# Editing a minibinder against molybdopterin adenylyltransferase

The starting design was an 81-residue minibinder that lay with its second strand along an exposed strand of its target, molybdopterin adenylyltransferase. Nothing here was measured in the laboratory: all structures and all changes in binding were predicted by computer.

Target sequence: MTALLKIGLVSVSDRASAGVYQDQGIPELQAWLEQALVDPFHLETRLIPDEQPVIEQTLKELVDEQGCHLVLTTGGTGPAKRDVTPDATLAVADREMPGFGEQMRQVSLHFVPTAILSRQVGVIRKESLILNLPGQPKAIKETLEGVKDKEGNVLVKGIFSAVPYCLQLINGLYIDTKPEIIESFRPKSARRENLEK

Starting binder sequence: ERVRRRFDVRLDDAALDRIIDFLLDYERRHGFGFRFNVITPRDPSRSRPLVTVIVDFVRPDEASARRLARAYRAALARARR

The predicted pose of the binder on its target:
């Protein structure tokens, strides 16, 4: 079986899916992934309304049928009645990964105190990692790569620093990031040069 | 300097799988200086997604880009059959 990284990108937006407004979430995610990843990848994209059954079915399809190693959602993570993305994500999860949600809020808290209103989560379903990202395009990049000062020093680490190793642990896929965008971390024993081959 | 080549085509799932296999095989044989990405937006009302293939060469030359384009078009013709 080929080891092509397969990523599901899900934009959750009533207005965008109805054609009222042009979705910016998927293009932002696509652009960031193109810049940040060394490895080739295949994107499976979906633009869907803020309906919990639709989100659940979409996540299950991307994991169970499409075999995505990673699924990234954007939108629907606030406290409003129709913000149900985290609820749908937890409903299809095998295990919650609370550290991802915690770190995403730390990134957002750097900019605004209302970051505590975000309900985003990270979970594992089967051998796939599912991460809820914020809906605003600027916040997507900040969440993934973190926050740097003008000199390039990391002030807050982005969550994508942990994603390559997480994927290696849960599905064996080995990917790297471009360090100028974000450094990813692996213990020495898990680095490619130290794996048995 | 990078030479970027983008190919937009409508494929069914079987043809898409064959194109991905071609790209992976091509990358394996020419890995130095070649990278690709495939994008498949899905509309549940359609059986043939638009497949956007973006190929980035790390150390490009125009002859290599022409060879890839020729090989890809041949692979595309085969995949659609």
């Amino acid at each position: 079986m080929t080891a092509l990284l397969k990523i599901g990108l899900v934009s959750v937006s009533d207005r965008a899916s109805a054609g009222v407004y042009q979705d910016q979430g998927i293009p932002e995610l696509q652009a960031w992934l193109e810049q940040a990843l060394v490895d080739p990848f295949h994107l499976e994209t979906r633009l869907i309304p803020d309906e919990q059954p639709v989100i659940e079915q979409t996540l299950k399809e991307l994991v169970d049928e499409q075999g995505c190693h990673l699924v990234l959602t954007t939108g629907g993570t606030g406290p409003a009645k129709r913000d149900v993305t985290p609820d749908a994500t937890l409903a299809v999860a095998d295990r919650e990964m609370p550290g991802f949600g915690e770190q995403m809020r730390q990134v957002s808290l750097h900019f605004v105190p209302t970051a505590i209103l975000s309900r985003q989560v990270g979970v594992i379903r089967k051998e796939s990692l599912i991460l809820n990202l914020p809906g605003q395009p600027k916040a997507i990049k900040e969440t993934l790569e973190g926050v740097k000062d003008k000199e390039g020093n990391v002030l807050v680490k982005g969550i994508f620093s942990a994603v390559p190793y997480c994927l290696q642990l849960i599905n064996g896929l080995y990917i790297d990031t471009k360090p100028e965008i974000i450094e990813s971390f692996r213990p020495k024993s898990a680095r490619r040069e130290n794996l048995e081959k | 300097e990078r030479v970027r080549r983008r190919f937009d085509v409508r494929l069914d799932d079987a043809a898409l799988d064959r194109i991905i296999d071609f790209l992976l095989d091509y990358e394996r044989r020419h890995g130095f200086g070649f990278r690709f990405n495939v994008i498949t937006p899905r509309d549940p009302s359609r059986s043939r997604p638009l497949v956007t293939v973006i190929v980035d060469f790390v150390r490009p030359d125009e002859a290599s880009a022409r060879r890839l384009a020729r090989a890809y078009r041949a692979a595309l013709a085969r995949a659609r059959r």

Backbone hydrogen bonds joined the two strands, linking binder V38 to target F41 and L43, binder T40 to target L43 and T45, and binder R42 to target T45. The binder's T40 also hydrogen-bonded to target H42, and its R42 formed a salt bridge with target E44. At the other end of the strand, binder R35 hydrogen-bonded to the backbone of target E34 and L37, and binder F36 rested against target L4 and P40. The binder's first helix lay alongside, with I20, L24 and E27 covering target L4, P40 and H42 between them.

Each mutant carried one edit to the current lead, meaning the best design so far, and was compared with it. Edits are numbered by binder position.

## P41R

With P41R, predicted binding improved over the starting design. Both side chains at this position in the second strand only grazed target T45, so the contacts did not explain the gain. Proline restricts the backbone and lacks an amide hydrogen, and removing it may have eased the strand's geometry. This mutant became the current lead.

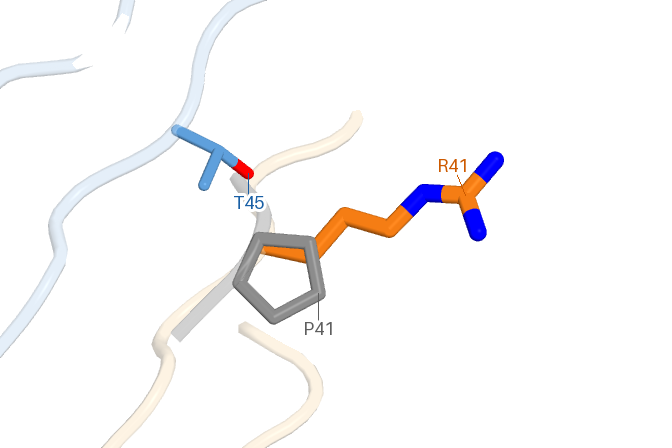
P41R beside target T45, with the old side chain in gray, the new one in orange and the target in blue. Dashes in these pictures mark polar contacts in a single prediction; the discussion ignores those that don't recur across predictions.

## E27R

The E27R mutant was predicted to engage the target about as strongly as the current lead. In the lead, this glutamate of the first helix made only slight contact with target P40, whereas arginine packed against it. Neither the closer contact nor the reversed charge seemed to count for much, and the edit was not kept.

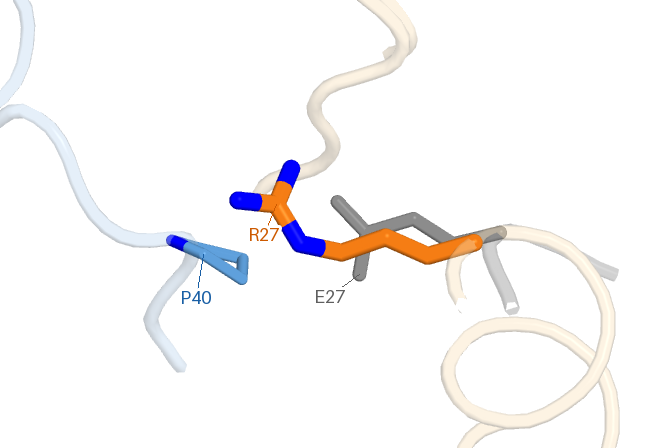
E27R with target P40.

## F36I

When F36I was made, modelled affinity fell sharply. Phenylalanine in the second strand had lain against target L4 and P40, and with isoleucine the binder could not be placed reliably. Isoleucine is also hydrophobic, but it is shorter and branches near the backbone, so it probably could not replace the broad, flat ring. F36 stayed.

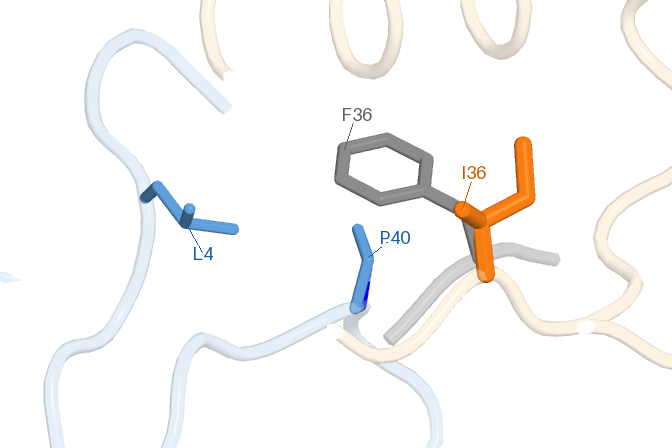
F36I with target L4 and P40.

## V38T

For V38T, the prediction was much weaker binding than the current lead's. Valine had sat in the middle of the paired strand, bonded through its backbone to target F41 and L43 and packed against target H42. The mutant had no dependable bound arrangement. Threonine has nearly the same shape but swaps a methyl for a hydroxyl, which suggests that this site needed a nonpolar side chain. V38 was retained.

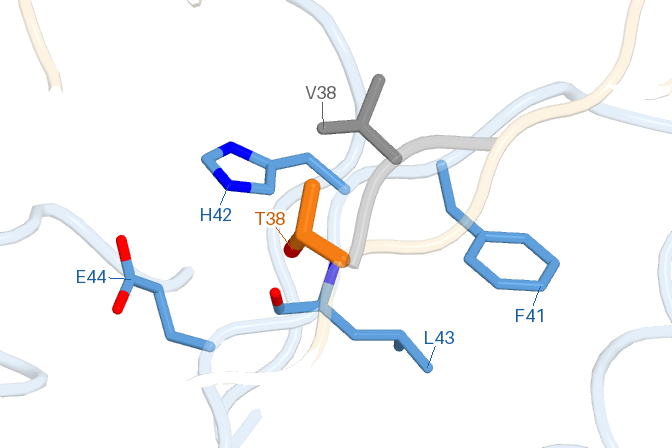
V38T, laid onto the earlier design's pose, with target F41, H42, L43 and E44.

## F36H

With F36H, predicted binding deteriorated severely. Phenylalanine's contacts with target L4 and P40 gave way to an uncertain placement of the whole binder. Histidine preserves a flat ring, but a smaller and more polar one, which likely made a poor partner for two hydrocarbon side chains. The edit was dropped.

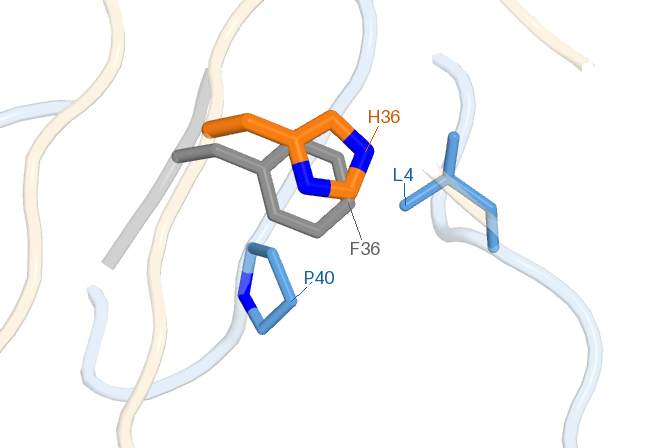
F36H with target L4 and P40.

## N37I

The N37I mutant was predicted to bind more strongly than the current lead. Asparagine had packed on target F41 and hydrogen-bonded to its backbone. Isoleucine gave up that bond but packed against both F41 and E34 of the target. Nearby, binder F36 gained a backbone hydrogen bond with target F41, and binder R35 gained contact with target D39.

Isoleucine favors strands and suits an aromatic neighbor, so it may have settled this whole stretch of the pairing. The mutant, carrying both P41R and N37I, became the current lead.

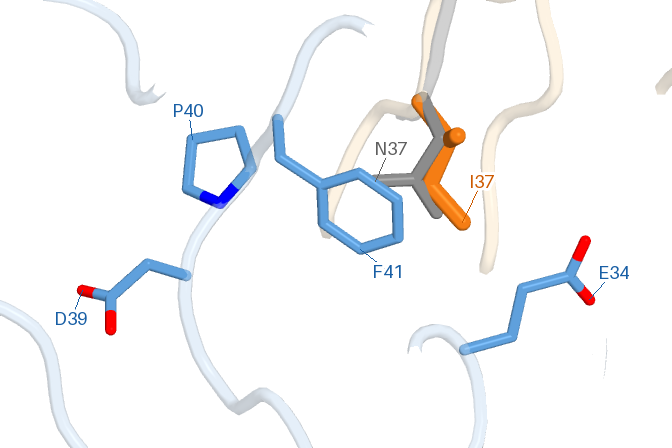
N37I with target E34, D39, P40 and F41.

## T40I

Once T40I was introduced, computed affinity dropped steeply. Threonine had hydrogen-bonded to target H42 and paired through its backbone with target L43 and T45. Isoleucine still touched target H42 and E44 and kept the pairing with L43, but the bonds to H42 and T45 were gone. Losing the hydroxyl and adding bulk apparently loosened this end of the strand, so T40 stayed.

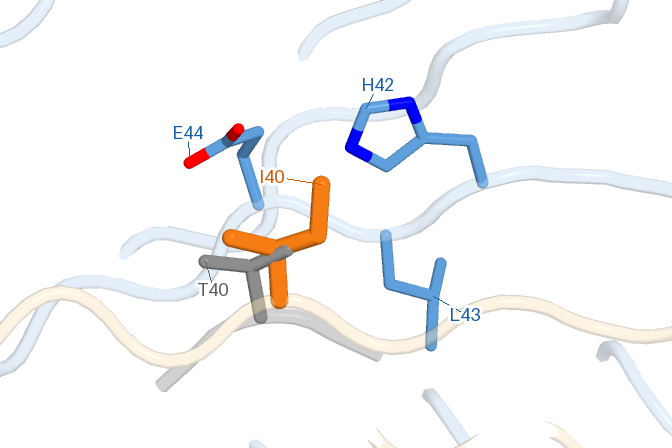
T40I with target H42, L43 and E44.

## E62R

For E62R, the prediction was essentially unchanged binding. This position lay in the binder's second helix, where neither glutamate nor arginine made lasting contact with the target. A charge reversal away from the interface appeared to matter little, and it was not carried forward.

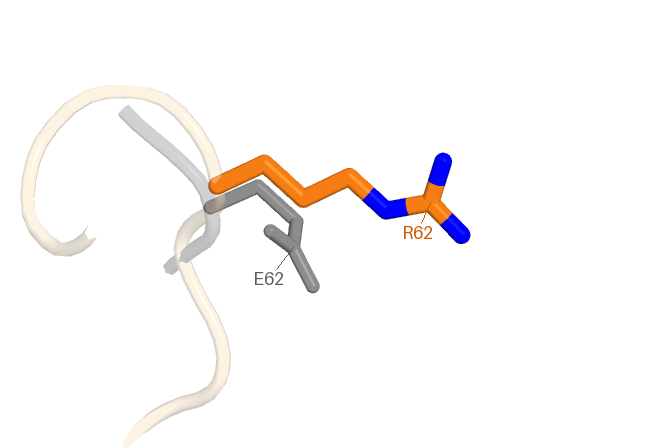
E62R, with no target residue near enough to be drawn.

## R35M

With R35M, modelled binding was far poorer than the current lead's. Arginine had hydrogen-bonded to the backbone of target E34 and L37 and packed on target D39 and P40, despite lying near the positive charge of target K178. With methionine, no convincing complex emerged. Methionine is long and flexible too, but cannot donate side-chain hydrogen bonds, so those bonds were probably an important anchor. R35 was retained.

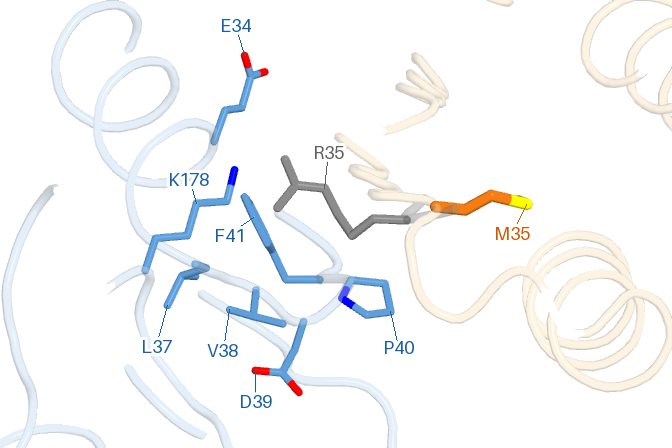
R35M with target E34, L37, V38, D39, P40, F41 and K178.

## L24V

The L24V mutant was expected to hold the target about as well as the current lead. Leucine in the first helix had packed against target L4, which the shorter valine scarcely reached. That contact seemed to contribute little, and the lead remained as it was.

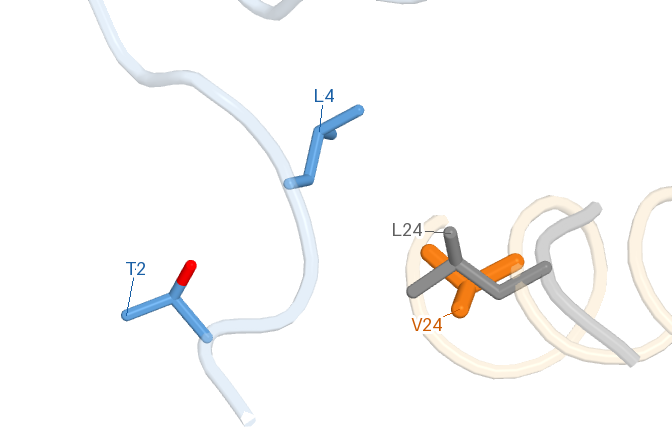
L24V with target T2 and L4.

## F36Y

When F36Y was made, predicted affinity slipped, though less than with isoleucine or histidine at this position. Tyrosine kept the packing on target L4 and P40 and the backbone bond with target F41, so the contacts alone did not account for the loss. Its added hydroxyl may have been awkward to accommodate in nonpolar surroundings. Phenylalanine stayed.

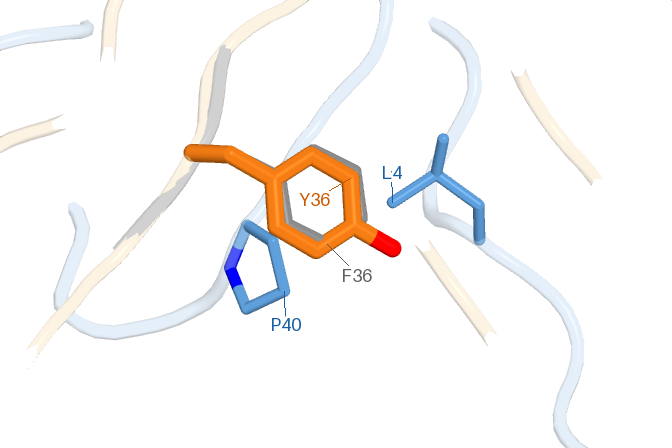
F36Y with target L4 and P40.

## I54Y

For I54Y, the computed result was binding on a par with the current lead's. From the binder's third strand, isoleucine and tyrosine alike only brushed target Q30 and E34. The larger ring found no new grip at this edge of the interface, and the edit was set aside.

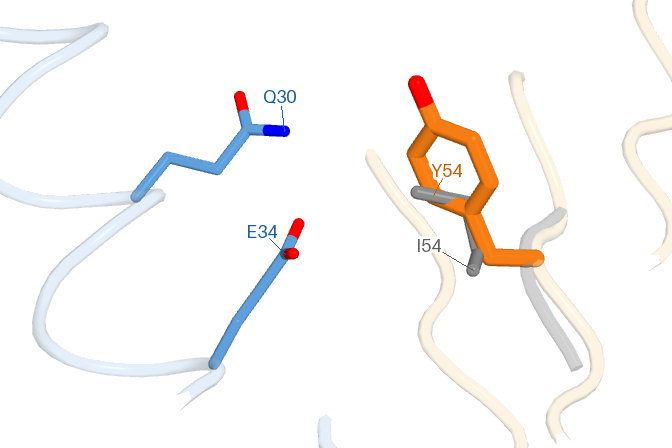
I54Y with target Q30 and E34.

## R35E

With R35E, predicted binding weakened greatly. Arginine's bonds to the backbone of target E34 and L37 disappeared, as did its packing on target D39 and P40, and glutamate formed no stable contact in return. Binder D56 also came near target E34, bringing two negative charges together.

Glutamate might have looked attractive with target K178 nearby. Like methionine, however, it cannot donate hydrogen bonds to backbone carbonyls, which apparently mattered more than removing a repulsion. The edit was rejected.

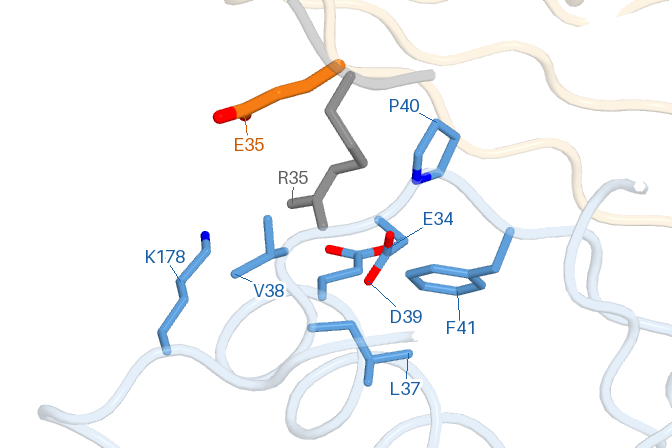
R35E with target E34, L37, V38, D39, P40, F41 and K178.

## I39V

The I39V mutant was predicted to bind about as tightly as the current lead. Isoleucine had packed on target Q30 and L43, while valine kept only L43. Both are branched, nonpolar residues suited to a strand, and the contact with Q30 appeared dispensable. With no gain, I39 stayed.

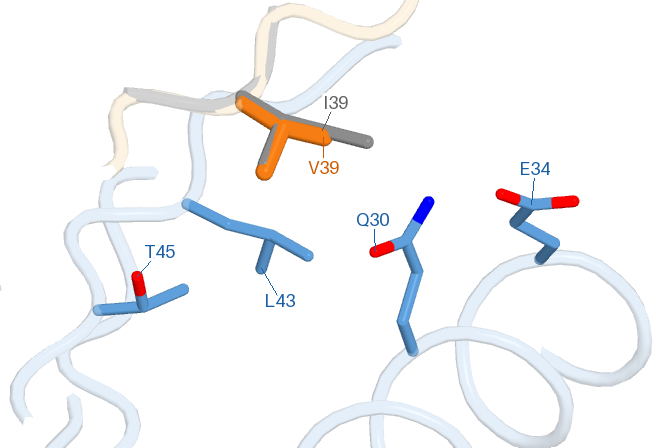
I39V with target Q30, E34, L43 and T45.

## R4H

Once R4H was introduced, modelled affinity declined. In the current lead, arginine reached from the binder's first strand to form a salt bridge with target E34. Histidine, shorter and mostly uncharged at neutral pH, made no persistent contact. The missing salt bridge was the likely cause, and R4 was retained.

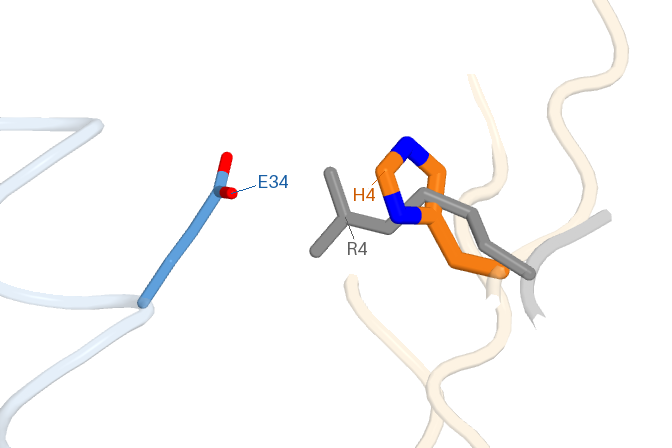
R4H with target E34.

## I37D

For I37D, the prediction was a large loss of binding. Isoleucine had packed against target E34 and F41, whereas the aspartate mutant could not be positioned with confidence. Aspartate favors strands poorly and would put a negative charge beside target E34. That reading fits the order at this position: nonpolar isoleucine fared best, neutral asparagine next and charged aspartate worst. I37 stayed.

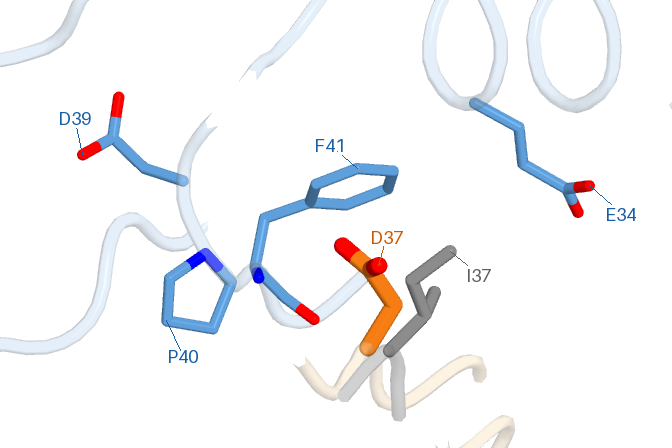
I37D, laid onto the earlier design's pose, with target E34, D39, P40 and F41.

## F36K

With F36K, computed binding fell far below the current lead's. The packing on target L4 and P40 and the backbone bond with target F41 were lost. Lysine instead packed on target E34 and hydrogen-bonded to the backbone of target E34 and L37, close to the like charge of target K178. Those backbone sites had been the partners of binder R35, suggesting that the strand shifted when a charge replaced the nonpolar ring. The edit was discarded.

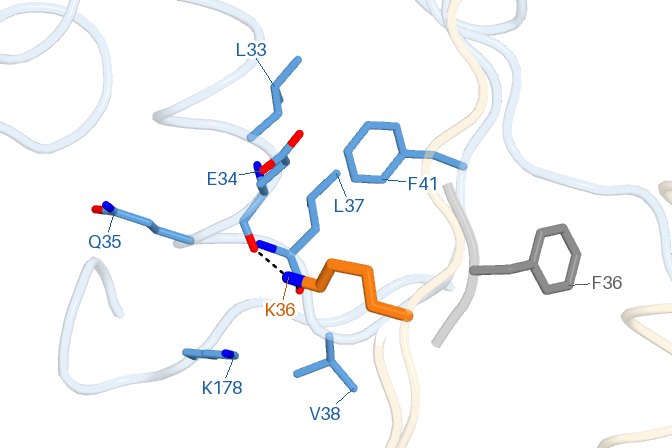
F36K with target L33, E34, Q35, L37, V38, F41 and K178.

## The final design

The best design overall carried P41R and N37I. It was predicted to bind far better than the starting design, and its interface was modelled with confidence.

Final binder sequence: ERVRRRFDVRLDDAALDRIIDFLLDYERRHGFGFRFIVITRRDPSRSRPLVTVIVDFVRPDEASARRLARAYRAALARARR

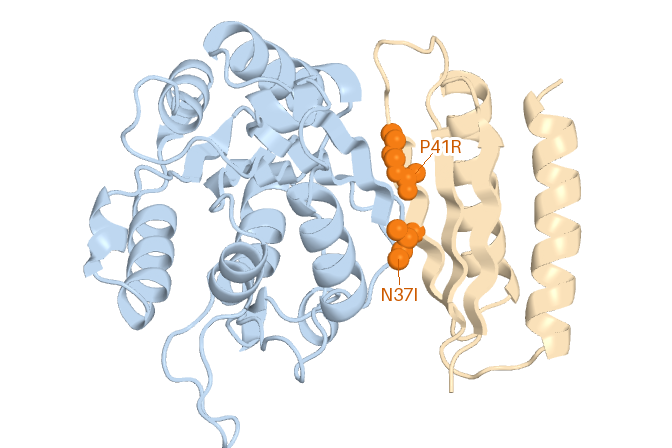
The final complex, with the target in pale blue, the binder in pale orange and the side chains that differ from the start as orange spheres.

## What this target wants from a binder

The predictions favored a binder strand paired with target F41 to T45, with binder positions 35 to 38 and 40 carrying the interface. Position 35 preferred arginine, which could hydrogen-bond to the backbone of target E34 and L37. Position 36 preferred phenylalanine against target L4 and P40, and even tyrosine fell short. Branched, nonpolar side chains suited the next two positions: isoleucine at 37 against target E34 and F41, and valine at 38 against target H42. Position 40 favored threonine, whose hydroxyl could bond to target H42.

Around this core, the predictions favored arginine at binder position 4 for its salt bridge with target E34, and arginine over proline at 41 for less certain reasons. Binder R42 kept its salt bridge with target E44 but was never varied. Binder positions 24, 27, 39, 54 and 62 each tolerated the one edit tried, without benefit.

The predictions argued against adding polarity or charge at binder positions 36 to 38, shrinking the ring at 36, and removing the hydrogen-bonding groups at 35 and 40. Matching each side chain to its local partners appeared to matter more than making the strand uniformly hydrophobic.